Our target is a histidine kinase from Actinomyces, or possibly one domain of it: MSERLTAGTAVQWAEGSWTAVVTPNGLMLLPPEVSDELVNRVWRLLRSGSATMTDVLDELLVAQGGRIASIPDFALLLLSDNGDVHLALRGVPALEVDGEIVDARAVSTWCETVLPAPSSVQVRVHEAPGARMRPVVDGVVAASVVRLGDQRTAAVVIDEA

We start from this 63-residue minibinder: SRRSREYLDERQMRRLFGVDADGYIDLEEDDRGRITVYEPPDYPGLSVNEEAVREWVREYRRR

Co-folded model of the target and the binder:
Amino acid sequence: MSERLTAGTAVQWAEGSWTAVVTPNGLMLLPPEVSDELVNRVWRLLRSGSATMTDVLDELLVAQGGRIASIPDFALLLLSDNGDVHLALRGVPALEVDGEIVDARAVSTWCETVLPAPSSVQVRVHEAPGARMRPVVDGVVAASVVRLGDQRTAAVVIDEA
Amino acid sequence: SRRSREYLDERQMRRLFGVDADGYIDLEEDDRGRITVYEPPDYPGLSVNEEAVREWVREYRRR
Repeated sequence: MSERLTAGTAVQWAEGSWTAVVTPNGLMLLPPEVSDELVNRVWRLLRSGSATMTDVLDELLVAQGGRIASIPDFALLLLSDNGDVHLALRGVPALEVDGEIVDARAVSTWCETVLPAPSSVQVRVHEAPGARMRPVVDGVVAASVVRLGDQRTAAVVIDEA
Repeated sequence: SRRSREYLDERQMRRLFGVDADGYIDLEEDDRGRITVYEPPDYPGLSVNEEAVREWVREYRRR
């Protein structure tokens, strides 16, 4: 087994326009138009270490007047003790898990699943060519990409002639 | 399989991956001689020049 993605795993991020709310217990990506007030409430909730997927989604719902249609696009990752990653995706964010792409563009609400002990997870919300990855442990940063673990993406596979 | 890490100067990184900085790339060679060249991890969303990478690997194999 490779390294597990558990609470306290360092997050890498690349500069961009979305708001990345990062804590040792999980992270959330939100569009830039989301208010600082909601961002701060999400950050506090994730820091508590006891937030469930439902708790976070309830915060979004309350902030949007109780309407599911008004919930912004988002990516939400919650870390657990056994290395499983609890995931919810809505709209624009695209996720890569150990080289496989997951997104929620085909659904009207959000995609929710549990990733069984992935070695790496990367979420992209827009292109940022040339942006360099930087570490963050706890805080709020403006991001285009966030990553947990070591991404290994094959650029070229060459068979011997 | 055999893993290696190779330094690329800025000119090489620009040519292979469109990045204006030097860096490191990872390679993995399997028992059949197949070489996988991995993208530099510090630069998500690279523009890979496949022919340039293949040419670089040909030179790498001669070492």

Let's look at the site. The binder's third strand pairs, backbone to backbone, with the target's stretch from Thr153 to Ile158, and its second helix lies over the target's Val156 and Ile158. A binder loop, residues 39 to 48, reaches toward the target's Gly130 to Met133 and a patch formed by Ala14, Val145 and Arg147. Every structure here, and every rise, fall or tie in binding, is a computational estimate rather than a measurement.

Each mutant is built on the running best, initially the starting design. The residues we change are always the binder's, and those they touch are the target's.

## Mutant 1

We begin with Phe17 to Ile, Val37 to Leu and Val57 to Gln. Phe17 grazes the target's Ala155, Val37 makes backbone hydrogen bonds with Ala155 and Val156, and Val57 rests on Ile158. Applied to this binder, the trio is predicted to be detrimental to binding. No reliable pose emerges. A polar Gln may suit Ile158 poorly, but we cannot separate the three changes.

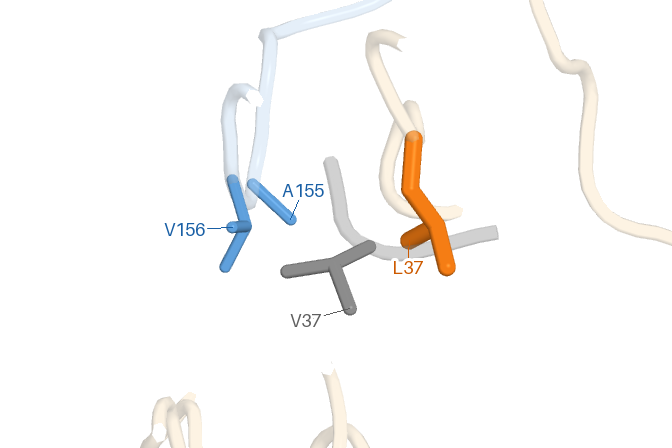
Val37 to Leu beside the target's Ala155 and Val156, with the old side chain gray, the new one orange and target residues blue. Throughout, dashed lines are the polar contacts of just the one model drawn; only those that persist from model to model count as bonds in the text.

## Mutant 2

Next is Gly33 to Lys, in the third strand, where the glycine just brushes the target's Ile158 and Glu160. Given this change, the mutant is expected to fall short of the running best. Its placement is uncertain. Glycine allows backbone shapes that other residues resist, and perhaps the binder needs one here.

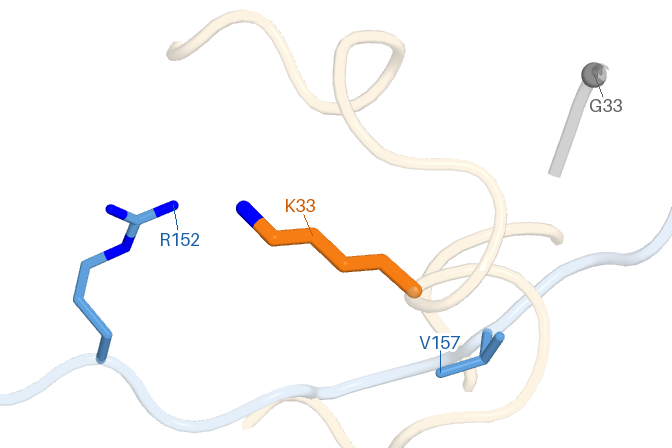
Gly33 to Lys, overlaid on the earlier design's pose, with the target's Arg152 and Val157.

## Mutant 3

Now Pro41 to Tyr, in the loop, where the proline's backbone hydrogen-bonds to the target's Arg147. With Tyr in place, predicted binding is weaker than for the running best. We get no trustworthy pose, though the rigid proline may have been holding that backbone in position.

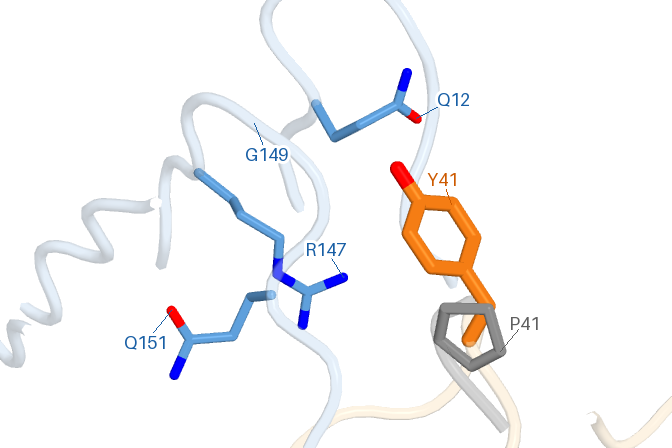
Pro41 to Tyr, with the target's Gln12, Arg147, Gly149 and Gln151.

## Mutant 4

Here we have Phe17 to Pro, Pro44 to Ala and Arg54 to Phe. Phe17 skims the target's Ala155, Pro44 sits against Ala14, Met133 and Val145, and Arg54 lies over Val156 and Ile158. The thing to know about this set is that it weakens the modelled interaction. Without a dependable pose, the cause stays open: proline can disrupt the first helix, and alanine offers the nonpolar patch little to hold.

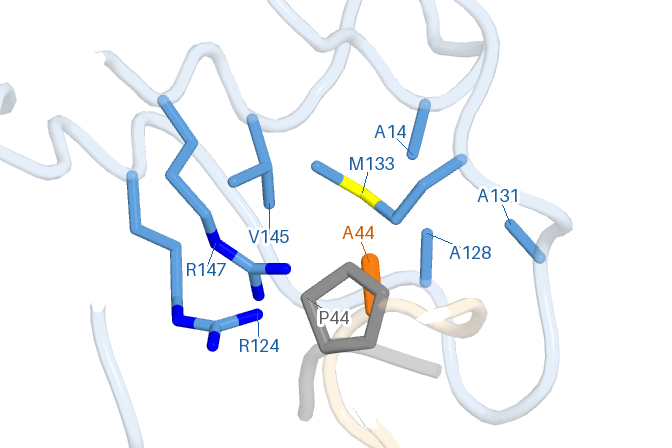
Pro44 to Ala, with target residues including Ala14, Met133 and Val145.

## Mutant 5

This mutant combines Arg3 to Gln, Ser4 to Lys and Pro44 to Val. Arg3 sits near a like charge, the target's Arg152. Ser4 has no lasting contact, and Pro44 occupies the nonpolar patch. The predicted outcome is a large gain in binding, and this becomes the running best.

Val44 nestles against the target's Ala131, Met133 and Val145 and forms backbone hydrogen bonds with Gly130 and Ala131. The binder's Gly45 also bonds to Gly130. Unlike proline, valine has a backbone NH to donate, which plausibly helps the loops pair. Gln3 may relieve repulsion too, while Lys4 makes no steady contact. We cannot divide the credit.

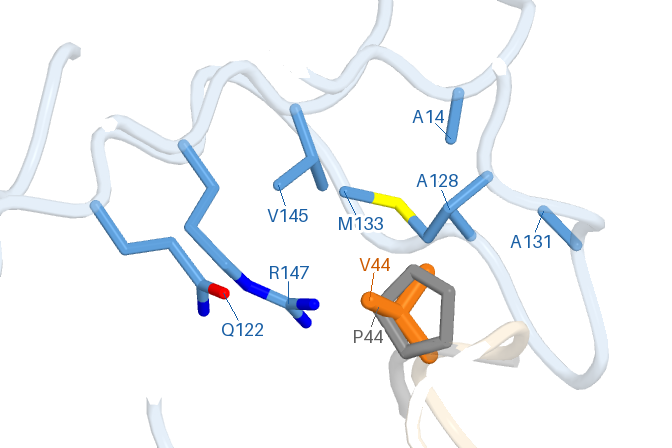
Pro44 to Val, with target residues including Ala14, Ala131, Met133 and Val145.

## Mutant 6

Take Glu39 to Phe, Val53 to Phe and Val57 to Ile. Glu39 bonds to the backbone of the target's Thr153 and leans on Thr153 and Ala155, while the valines cover Val156 and Ile158 respectively. Applied together, these are predicted to be highly detrimental to binding. No clear pose results. A ring at 53 might crowd the helix against the target, but that is a guess.

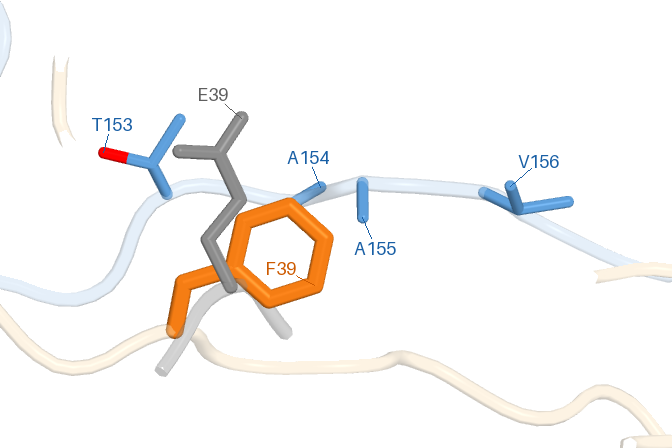
Glu39 to Phe, superimposed on the earlier design's pose, with the target's Thr153 to Val156.

## Mutant 7

Now Tyr43 to His, where the tyrosine lies against the target's Arg132. Given this change, the mutant is expected to roughly equal the running best, so we keep Tyr. His43 touches Gly130, Ala131 and Arg132, suggesting that one flat ring can stand in for another.

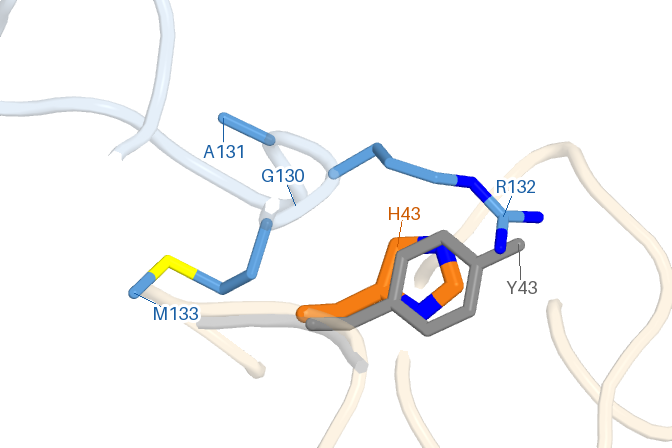
Tyr43 to His, with the target's Gly130 to Met133.

## Mutant 8

Next comes Val57 to Phe, at the helix position resting on the target's Ile158. With Phe in place, computed binding is stronger than for the running best, and we carry it forward.

The larger ring still meets Ile158 and probably covers it more fully. Elsewhere, the binder's Arg54 trades its Ile158 contact for a hydrogen bond to the backbone of Val157, Phe17 settles onto Ala155, and Tyr38 onto Thr153.

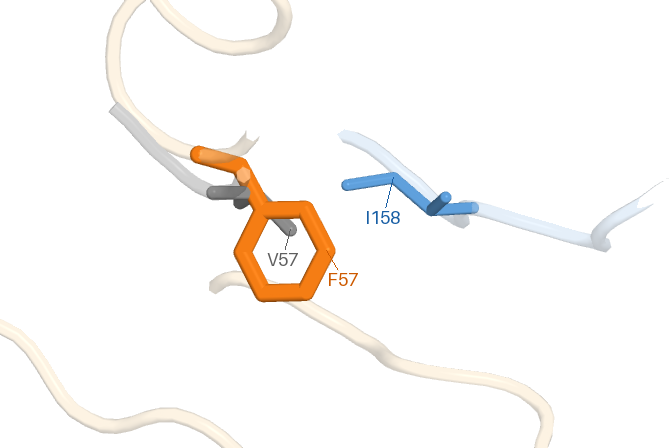
Val57 to Phe, with the target's Ile158.

## Mutant 9

Consider Phe17 to Leu, Arg34 to Gln and Glu50 to Tyr. The old residues touch the target's Ala155, Val157 and Val156, respectively. The thing to know is that this combination greatly weakens the predicted interaction. Leu17 loses its contact, Gln34 keeps Val157, and Tyr50 spreads across Ala155 and Val156. Those shifts hardly explain the drop, though removing a positive charge near the target's Asp159 may contribute.

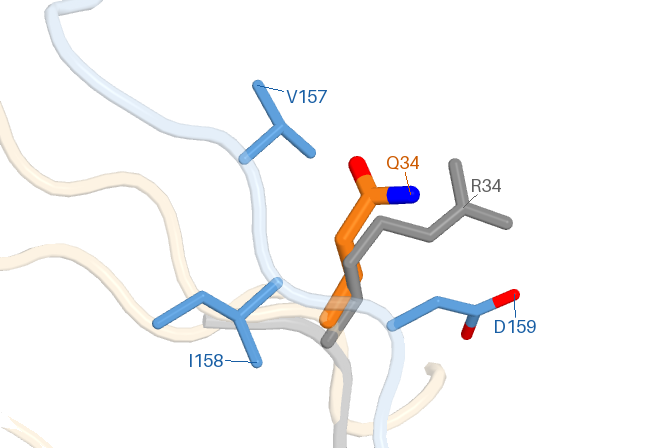
Arg34 to Gln, with the target's Val157, Ile158 and Asp159.

## Mutant 10

Here are Glu39 to Phe, Tyr43 to Glu and Arg61 to Gln. Glu39 holds the target's Thr153 and Ala155, Tyr43 lies on Arg132, and Arg61 forms a salt bridge with Glu160. The computed outcome is a large loss of binding, with no credible pose. Giving up both a ring and a salt bridge could be costly. Phe39 has again come with other changes, so its own effect is unknown.

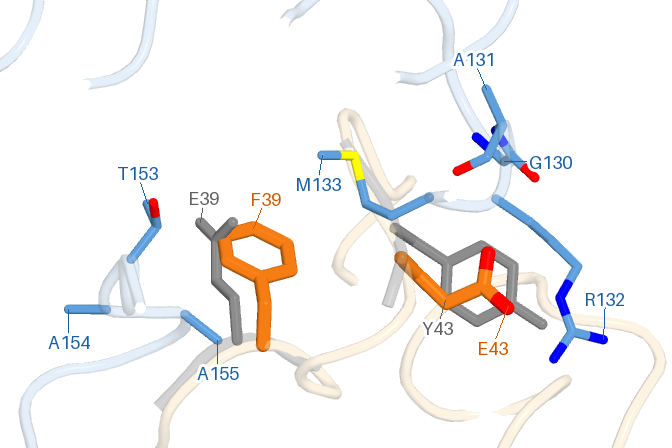
Tyr43 to Glu and Glu39 to Phe, with the target's Gly130 to Met133 and Thr153 to Ala155.

## Mutant 11

Now Gln3 to Thr, Glu28 to Met and Leu46 to Gln. Gln3 and Leu46 only graze the target's Arg152 and Gly130, respectively, while Glu28, in the second strand, forms a salt bridge with Arg152. Applied to this binder, these are predicted to be detrimental to binding. All three new residues make only glancing contact, although the binder's Tyr43 picks up Gly130. The missing salt bridge is the likeliest cause, but it is not isolated here.

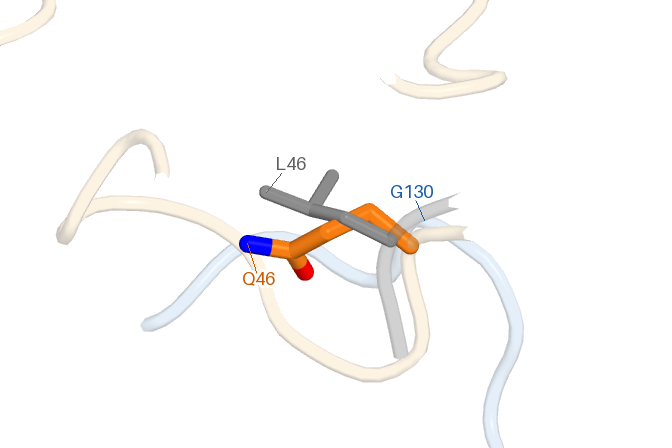
Leu46 to Gln, with the target's Gly130.

## Mutant 12

This one brings Ile25 to Leu, Glu39 to Tyr and Gly45 to Asp. Ile25 has no lasting target contact, Glu39 engages Thr153 and Ala155, and Gly45 bonds to the backbone of Gly130. Given these changes, the mutant is expected to surpass the running best, and it takes over that role.

Tyr39 keeps the backbone bond to Thr153 and extends its packing to Ala154. Asp45 gives up the Gly130 bond but forms a salt bridge with Arg124, hydrogen-bonds to the backbone of Ala128, and contacts Ala128 and Pro129. The binder's Val44 gains Ala14 and Ala128, while Phe17 and Val48 leave Ala155. Leu25 makes no steady contact. Together, the additions seem to outweigh both the losses and Asp45's closeness to the like-charged Glu127.

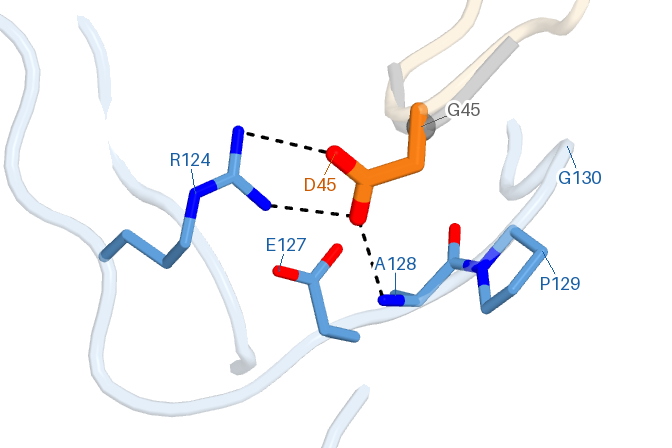
Gly45 to Asp, with the target's Arg124 and Glu127 to Gly130.

## Mutant 13

Next, Glu28 to Lys, at the salt bridge with the target's Arg152. With Lys in place, modelled binding is much weaker than for the running best. Lys28 finds no stable partner. This fits the earlier Met result: Arg152 appears to want an acid opposite it, and a positive charge probably adds repulsion.

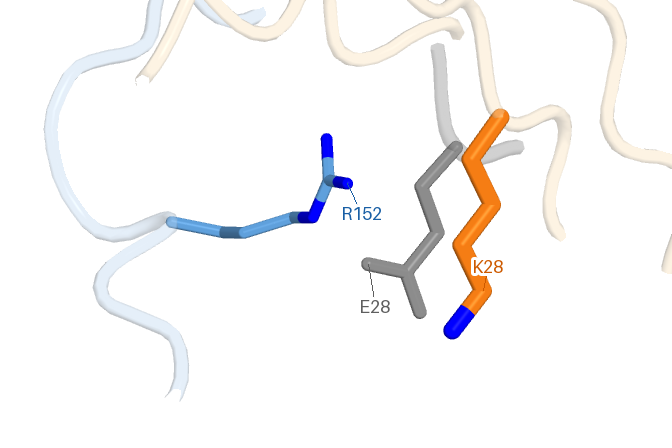
Glu28 to Lys, with the target's Arg152.

## Mutant 14

Now Tyr39 to Ala, where the ring covers the target's Thr153, Ala154 and Ala155. The thing to know about this change is that it weakens the predicted interaction. The backbone bond to Thr153 survives, but the packing disappears. The binder's Val48 returns to Ala155 and Asp45 bonds to Gly130, apparently without compensating. So the tyrosine side chain itself seems to contribute.

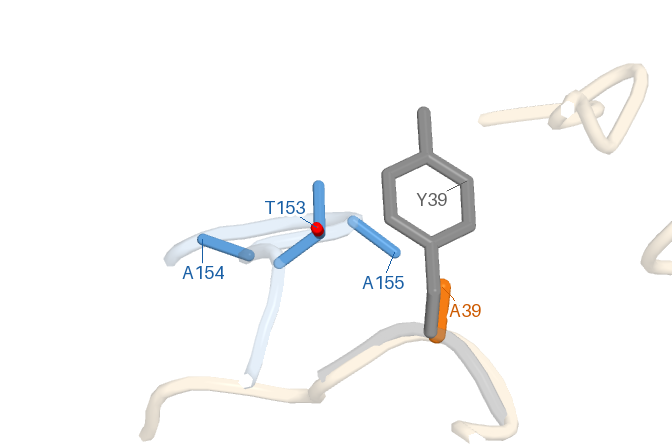
Tyr39 to Ala, with the target's Thr153, Ala154 and Ala155.

## Mutant 15

Take Arg34 to His, where the arginine stretches across the target's Val157 and Asp159. The predicted outcome is a large loss of binding. His34 touches and hydrogen-bonds to Asp159 but misses Val157. In the binder's loop, Val44 loses Ala14 while Asp45 gains a backbone bond to Gly130. Since Gln34 kept Val157 and its mutant also suffered, arginine's charge may matter along with its reach.

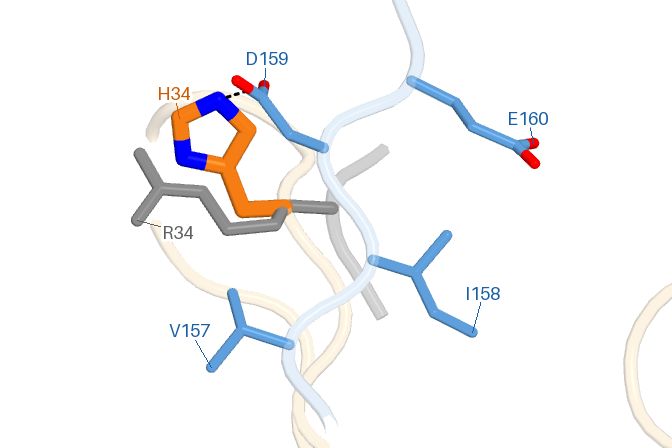
Arg34 to His, with the target's Val157 to Glu160.

## Mutant 16

Here is Arg54 to His. This helix arginine lies on the target's Val156 and hydrogen-bonds to the backbone of Val157. Applied to this binder, the change is predicted to be highly detrimental to binding. The model cannot place the mutant reliably. A short ring probably cannot do both jobs of a long chain with a hydrogen-bonding tip.

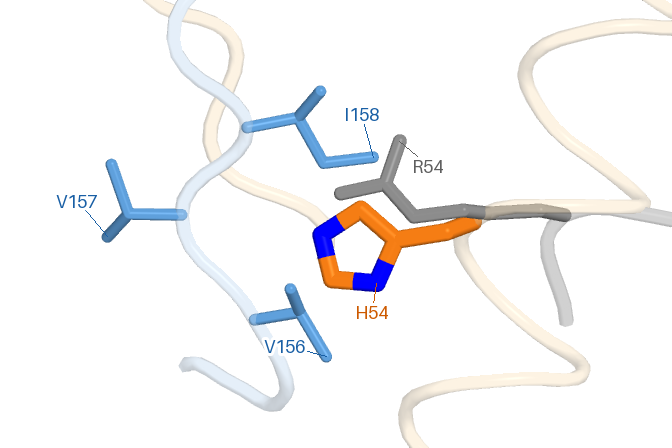
Arg54 to His, with the target's Val156, Val157 and Ile158.

## Mutant 17

Consider Pro41 to Glu, Val44 to Asp and Phe57 to Val. Pro41's backbone bonds to the target's Arg147, Val44 fills the nonpolar patch and pairs with Gly130 and Ala131, and Phe57 covers Ile158. Given these changes, the mutant is expected to fall far short of the running best. No convincing pose appears. Asp44 would put a charge in an oily spot and Val57 reverses an earlier gain, though we cannot apportion the loss.

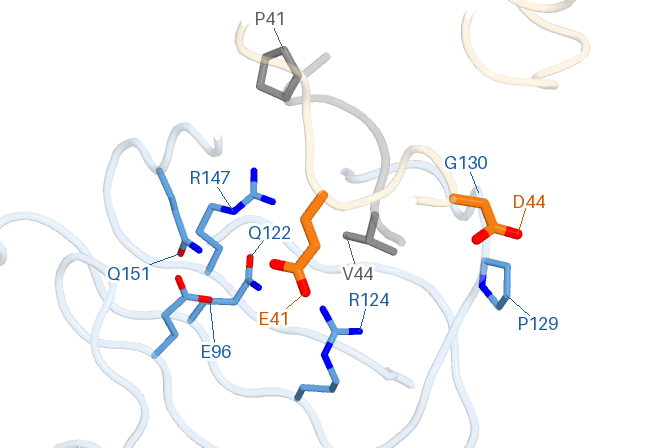
Val44 to Asp and Pro41 to Glu, laid over the earlier design's pose, with target residues including Arg124, Pro129, Gly130 and Arg147.

## What the target wants

The overall best is mutant 12, with a confidently modelled interface and predicted binding far above the start: SRQKREYLDERQMRRLFGVDADGYLDLEEDDRGRITVYYPPDYVDLSVNEEAVREWFREYRRR

It carries Gln3, Lys4, Leu25, Tyr39, Val44, Asp45 and Phe57.

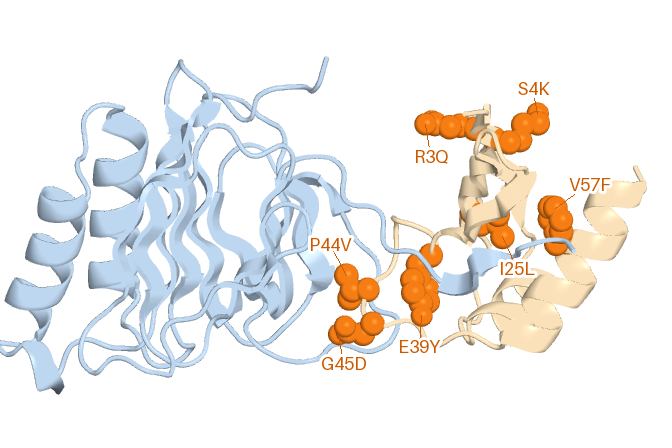
The whole final complex, with the target pale blue, the binder pale orange and side chains that differ from the start as orange spheres.

The predictions favor backbone pairing in two places: binder residues 35 to 39 along the target's Thr153 to Ile158, and 42 and 44 along its Gly130 to Met133. Around that frame, they favor Tyr39 over the target's Thr153 to Ala155, Phe57 on Ile158, and a compact nonpolar Val44 against Ala14, Met133 and Val145. Position 43 accepts Tyr or His.

They also favor complementary charges: the binder's Glu28 opposite Arg152, Asp45 opposite Arg124, Arg34 beside Asp159 and Arg61 opposite Glu160. Position 54 suits a long arginine that reaches the backbone of Val157. The support for Val44, Asp45 and Arg61 comes only from combined changes, so it is less certain.

Finally, the predictions argue against a positive charge facing the target's Arg152, histidine in place of the binder's Arg34 or Arg54, trimming Tyr39 or Phe57, and bulky replacements for Gly33 or Pro41.